The surface in question is a patch of helix and neighbouring loops on a DRBM domain-containing protein from Sordariomycetidae, and the binder covering it is a nanobody. All structures and outcomes here are predictions, with binding judged from a computer model's scoring of the interface and never measured.

Target sequence: MAYQTWQDKLEDACREVNIAAPIFQIVSDRRGGRTAWSSTVTVYGQAHSARFWYDGKNLHNAKEDAAEVALQWLGQPTGSSASAGSGSSPASSPSTAGAATAAGGRGGW

Starting nanobody: QVQLVESGGALVQPGGSLRLSCAASGFTISNAPARWYRQAPGKEREWVAGMVPIIDSISYEDSVKGRFTISRDDARNTVYLQMNSLKPEDTAVYYCNVGLLKGYWGQGTQVTVSS

Predicted complex (target, then binder):
């Protein structure tokens, strides 16, 4: 059946195409007495950064964000056949990771 | 309404050639992995060929290597399997699978190689 988390999906996808399991790293940045968290995941020697920064209680979401980016990179098909261009803009979904951060210019989604 | 439709299966003589097509609608194949499987009567489905474009991986089952070629045409949103030098043991229903995890499957197209 369908898997629940992006991390689980990415692990299964890597197994399916016979490449090494993904390796996650957590990164942090402290500014003004606050700590923000993000993640990278390495797949097939390529590092993929989460799109957003999260506060500490949403750290799981940093790894989920990175996993989603990597899975899309690996070739998960889109849900529409509207050519190679995207059918809809992600800009209509502003960050819900809190007011603290958006990913620092990494990721061009 | 997502759909993969295979076509091109036929009855051919040994040594003949066929090209199978796997046309996608309702989603864009983009750089998604694509695979062909086949299932002969009374046998388990077996992997035949696959491609993972983003990591530049193309691979074939040993018995078809050098005879079969997987390819794709992004403008036509279609995956192909070129089958040359066909043998009776290539007789099977051929299935296309596109995507990761479960992906999308077609219903299959029958290839029969017989004198």

Numbering runs sequentially along each chain, without an antibody scheme. The target's helices present K9, D12, A13, E16, V17, W73 and L74, and its loops present Y44 and the stretch around G75 and P77. The nanobody meets them with its binding loops, CDR1, CDR2 and CDR3. Every substitution is in the nanobody, and each variant is built on and compared with the running best, initially the starting design.

What happens when G26A, I55E, L100V and L101S are made together?

Result: A large predicted loss, with no reliable pose. Binder I55 in CDR2 originally rests on target Y44, while L100 and L101 in CDR3 cover the helical face around target A13. Adding charge and shortening both leucines plausibly removes nonpolar contact, though no single substitution can be blamed.

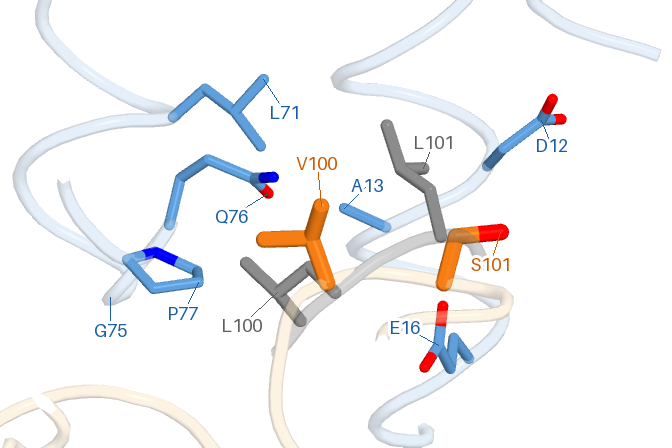
L100V and L101S near target A13, E16 and G75, with old side chains gray, new ones orange and target residues blue, as in all close-ups. Throughout, dashed lines are the polar contacts of just the one model drawn; only those that persist from model to model count as bonds in the text.

How does Y104D fare in CDR3?

Result: It is predicted to be severely damaging. The original tyrosine lies against target P77, and with aspartate the model cannot place the binder confidently. Aromatic rings pair well with proline, a contact that a short, charged side chain probably cannot replace.

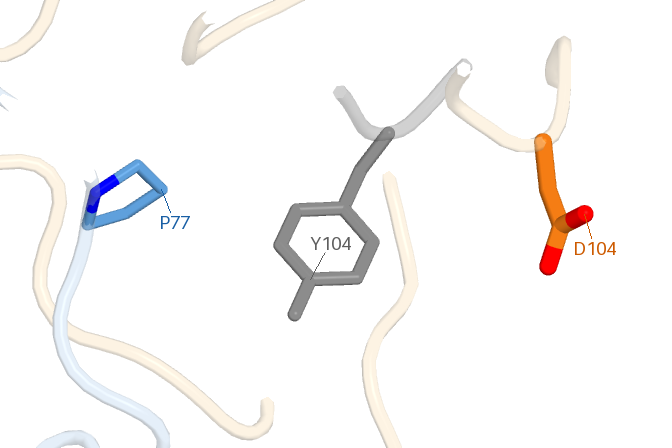
Y104D beside target P77.

What about T28L with A32L in CDR1?

Result: The pair is inferior by the score. Binder T28 only grazes target P77 and T78, while A32 sits against P77. No dependable pose emerges with the leucines, perhaps because there is little room beside this target loop.

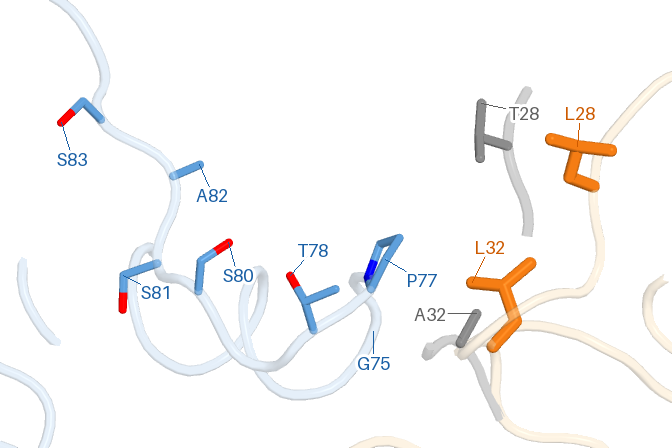
A32L and T28L near target G75, P77 and T78.

What follows from P33T with L101I?

Result: The modelled interface deteriorates sharply, leaving no trustworthy pose. Binder P33 in CDR1 normally touches target G75, and L101 lies along target K9, D12 and A13. Both replacements branch close to the backbone, which may alter how the loops sit, but their effects cannot be separated.

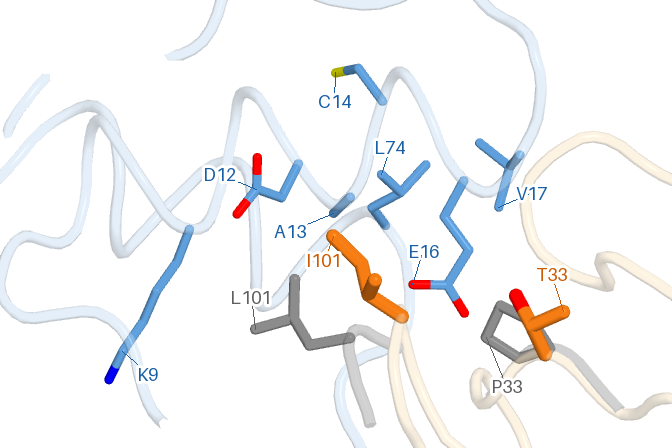
L101I and P33T near target K9, A13, E16 and L74.

How do A32M and P33Q do together?

Result: They are predicted to weaken binding greatly. The compact originals fit against target P77 and G75, whereas the variant has no settled pose. Longer side chains may crowd this close approach.

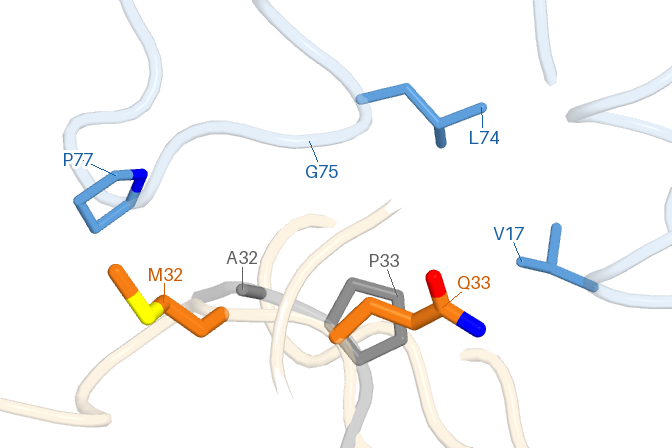
P33Q and A32M near target L74, G75 and P77.

What comes of S30I and N31G in CDR1, with P53R and I58T in CDR2?

Result: The variant is far inferior by the score and cannot be placed reliably. Of the original residues, only N31 reaches the target, brushing L74 and G75. The contacts do not explain the loss, though swapping out a proline and introducing a glycine could change loop shape.

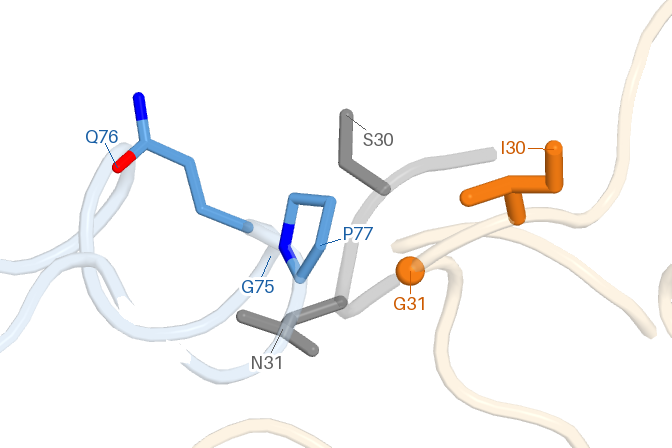
N31G and S30I near target G75, Q76 and P77.

What is the effect of G26S, F27V, A32G and L100I?

Result: The set is predicted to be tolerated, with about no change, and is not carried forward. In a shifted pose, binder positions 27 and 32 lose target P77, and P33 loses target G75. Binder I100 keeps target A13 and G75 while trading L74 for E16 and Q76, which may offset those losses.

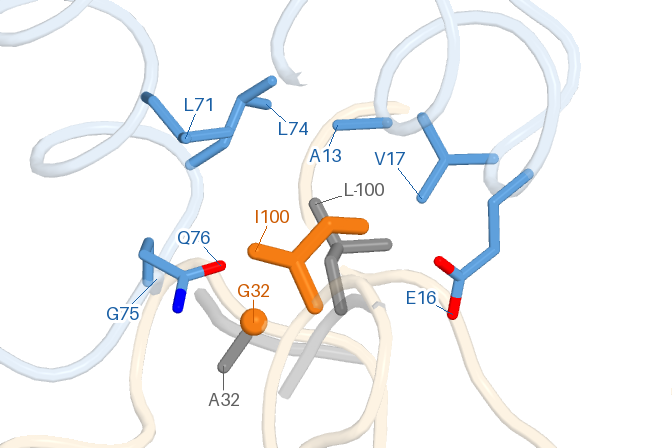
L100I and A32G near target A13, E16, G75 and Q76.

And N31V with L101Y?

Result: A steep predicted loss, without a credible pose. Binder N31 has little contact to give up, but L101 sits close against the target helix, with a backbone hydrogen bond to E16. A tyrosine ring may be too bulky there, although N31V could also contribute.

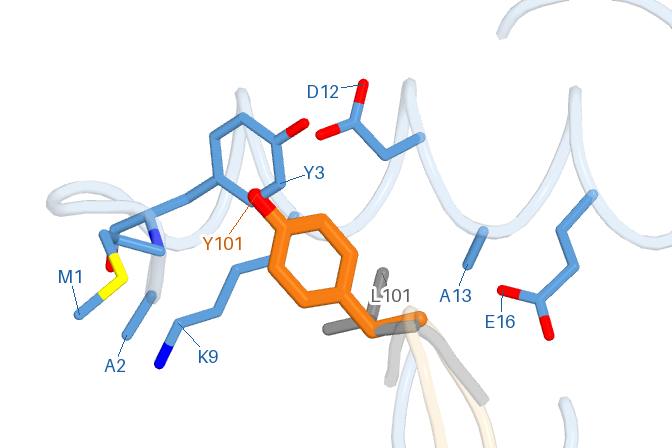
L101Y near target K9, D12, A13 and E16.

Where do G26S, R35I, L100G and L101H lead?

Result: They are predicted to be highly damaging, and the binder's placement becomes uncertain. Isoleucine cannot make the salt bridge that binder R35 forms with target E16, and glycine has no side chain to replace L100 against target A13, L74 and G75. Either could matter, as could the accompanying substitutions.

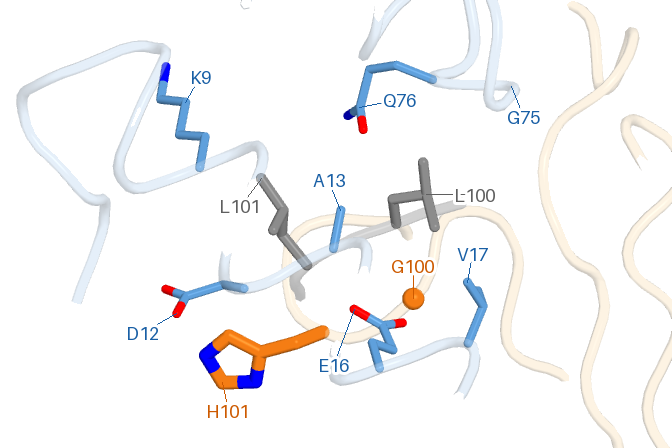
L101H and L100G near target A13, E16 and G75.

What does Y104K do?

Result: It is predicted to weaken binding. The tyrosine's contact with target P77 gives way to an unresolved pose. Since both charges fare poorly here, the likely cause is loss of the ring.

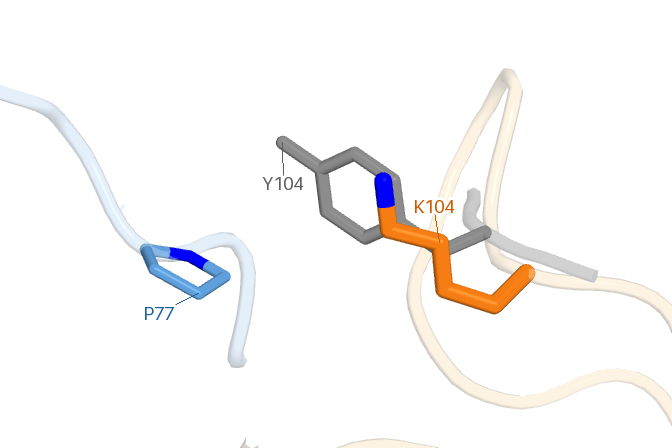
Y104K beside target P77.

How does P33V fare alone?

Result: A large predicted gain, and it becomes the running best. Where proline merely touches target G75, valine forms a backbone-to-backbone hydrogen bond with it. The pose shifts, and the backbone of binder L100 gains a hydrogen bond to target Q76. Proline lacks a backbone NH, so supplying one probably helps. Threonine and glutamine also have that NH yet fared badly in combinations, so side-chain fit or their companion substitutions presumably matter too.

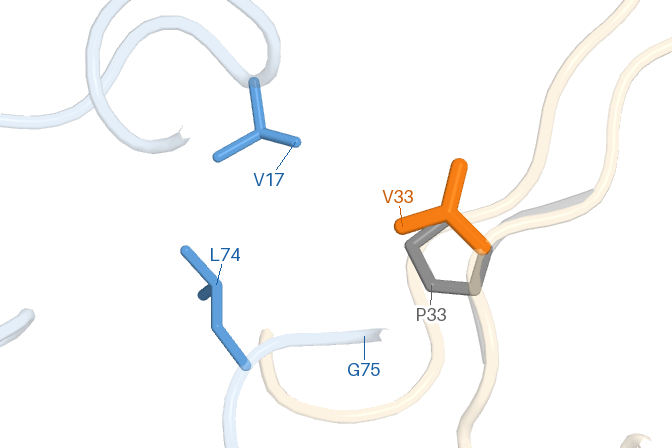
P33V near target V17, L74 and G75.

What happens with R35K and L101N?

Result: The modelled interface improves, and both substitutions join the running best. Lysine keeps arginine's packing and salt bridge with target E16. As the pose adjusts, asparagine gives up leucine's packing on target D12 and A13 but hydrogen-bonds to the backbone of target K9, retaining the backbone bond to E16. The new bond is a plausible source of the gain, though the substitutions come as a pair.

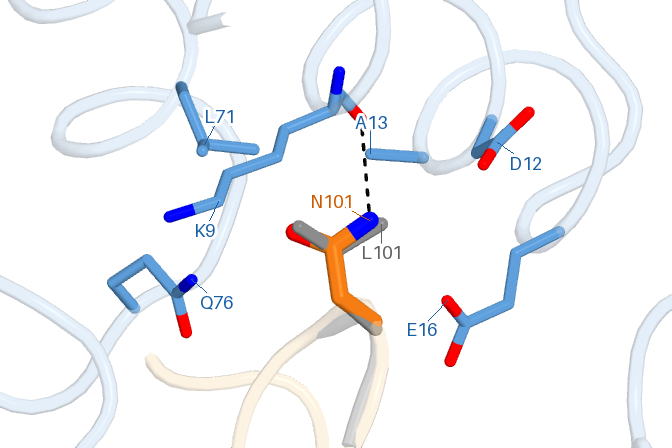
L101N near target K9, D12, A13 and E16.

What about N101I?

Result: It is inferior by the score. Isoleucine restores packing on target D12 and A13 but loses the hydrogen bond to K9. In the shifted pose, binder L100 gains packing on target E16 while K35 loses it. This lone substitution suggests that a well-placed polar group is worth more here than extra nonpolar contact.

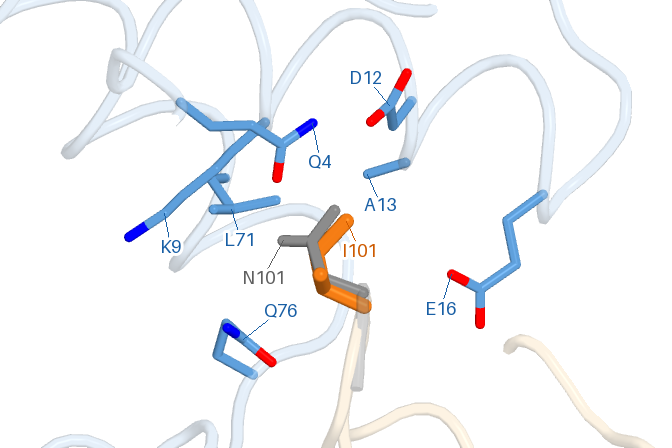
N101I near target K9, D12, A13 and E16.

How do F27I, I54V, I55L and K102N perform together?

Result: They are predicted to be advantageous, and all enter the running best. With a shift in pose, binder L55 extends from target Y44 to V17, I19 and L74, and V54 touches target L74 as well as W73. Binder I27 keeps target P77 and adds S80, L100 gains target E16, and position 102 stays out of steady contact. Fuller coverage of the hydrophobic patch seems the likeliest reason, but no substitution is isolated.

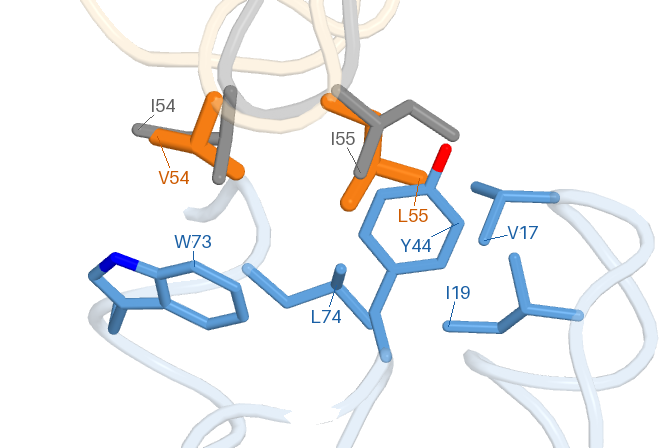
I55L and I54V near target V17, I19, Y44, W73 and L74.

What comes of V33L, K35R, V54M and V98F?

Result: The modelled interface deteriorates greatly. The bond to target G75 and the salt bridge to E16 survive, but the pose moves. Binder M54 loses target L74, L55 loses target I19, and F98 in CDR3 only skims target P77, where valine packs. Binder L33, R35 and others pick up W109 at the target's far end, apparently without compensating. The larger side chains may disturb the fit at the main patch.

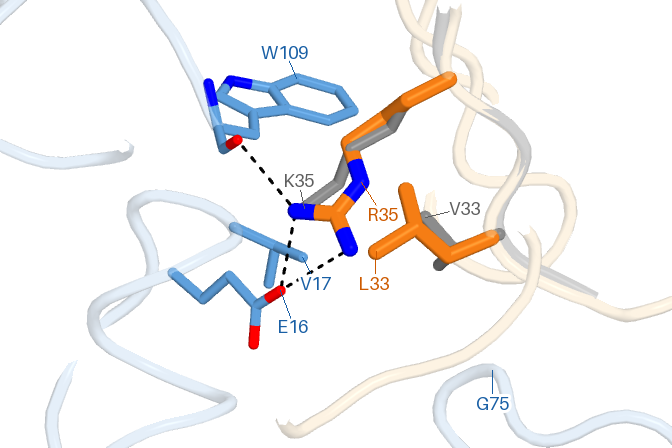
V33L and K35R near target E16, G75 and W109.

What is the outcome of T28S, N31S, V33P and L55T?

Result: They are predicted to weaken binding substantially. Proline touches target V17 and G75 but forfeits the backbone bond to G75, and S28 loses the backbone bond that T28 now makes with target T78. Binder T55 retains only target Y44, and the shifted pose pulls A32 and V98 off target P77. The loss probably reflects both missing bonds and thinner packing.

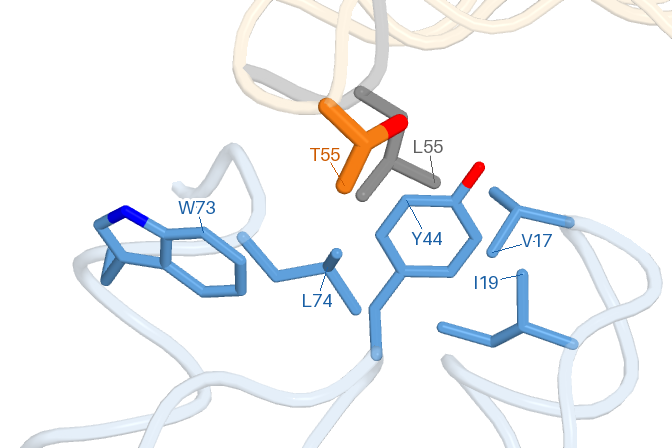
L55T near target V17, I19, Y44 and L74.

How do N31I and L55F fare?

Result: A heavy predicted loss. Phenylalanine touches the same target residues as leucine, and I31 gains target P77. However, the pose shifts, costing binder T28 its bond to target T78, K35 its packing on target E16, and V98 its contact with target P77. Added bulk at either position may displace the binder.

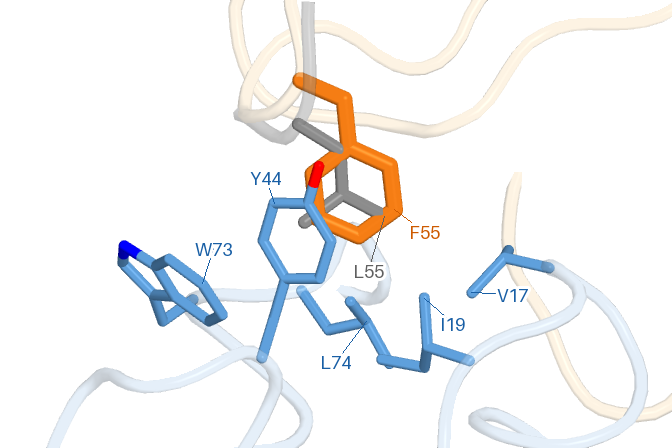
L55F near target V17, I19, Y44 and L74.

What does V52F do in CDR2?

Result: It is predicted to be damaging. Both side chains rest on target V17, but with phenylalanine, binder L55 loses target L74. The ring reaches no new partner and may crowd its neighbours.

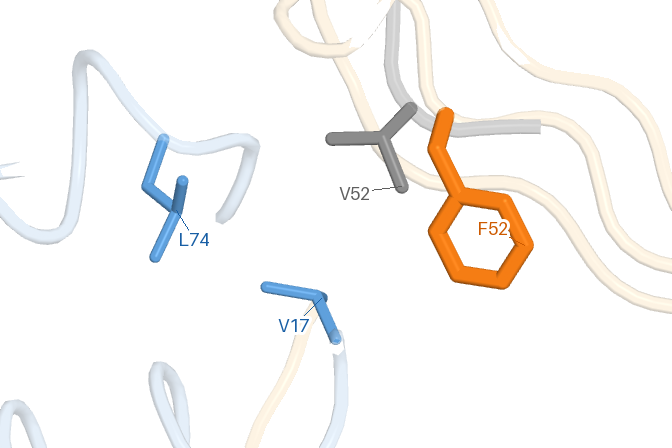
V52F near target V17 and L74.

The overall best design carries F27I, P33V, R35K, I54V, I55L, L101N and K102N. It is far superior to the start by the score, and its interface is predicted with confidence.

Final nanobody: QVQLVESGGALVQPGGSLRLSCAASGITISNAVAKWYRQAPGKEREWVAGMVPVLDSISYEDSVKGRFTISRDDARNTVYLQMNSLKPEDTAVYYCNVGLNNGYWGQGTQVTVSS

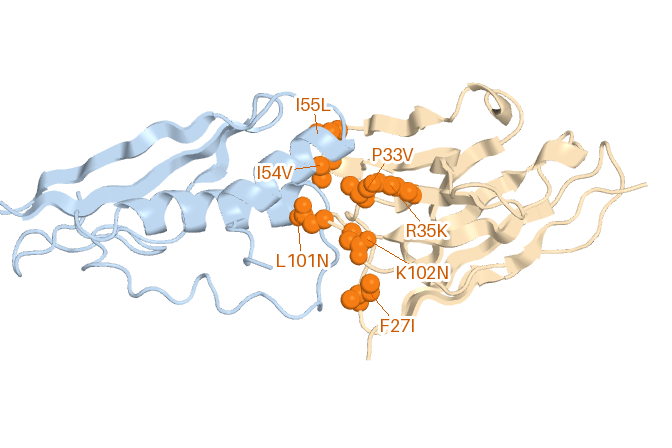
The final complex, with the target pale blue, the binder pale orange and side chains that differ from the start as orange spheres.

What does this target want from a binder? Along its G75 to T78 loop, the predictions favor backbone hydrogen bonds, made by binder V33, L100 and T28. Valine over proline at 33 is the clearest single gain. Target P77 is best covered by a ring at binder 104, supported by I27, A32 and V98.

On the helical face, the predictions favor a positive residue at binder 35 for target E16, leucine or possibly isoleucine at 100 against target A13, and asparagine at 101 to reach the backbone of target K9. The hydrophobic patch of target V17, I19, Y44, W73 and L74 suits the modest aliphatic side chains of binder V52, V54 and L55.

The predictions argue against charge at binder 104, phenylalanine at 52 and isoleucine in place of N101. Less certainly, since they appear only in combinations, they disfavor long side chains at 32 and 33, and polar or aromatic ones at 55.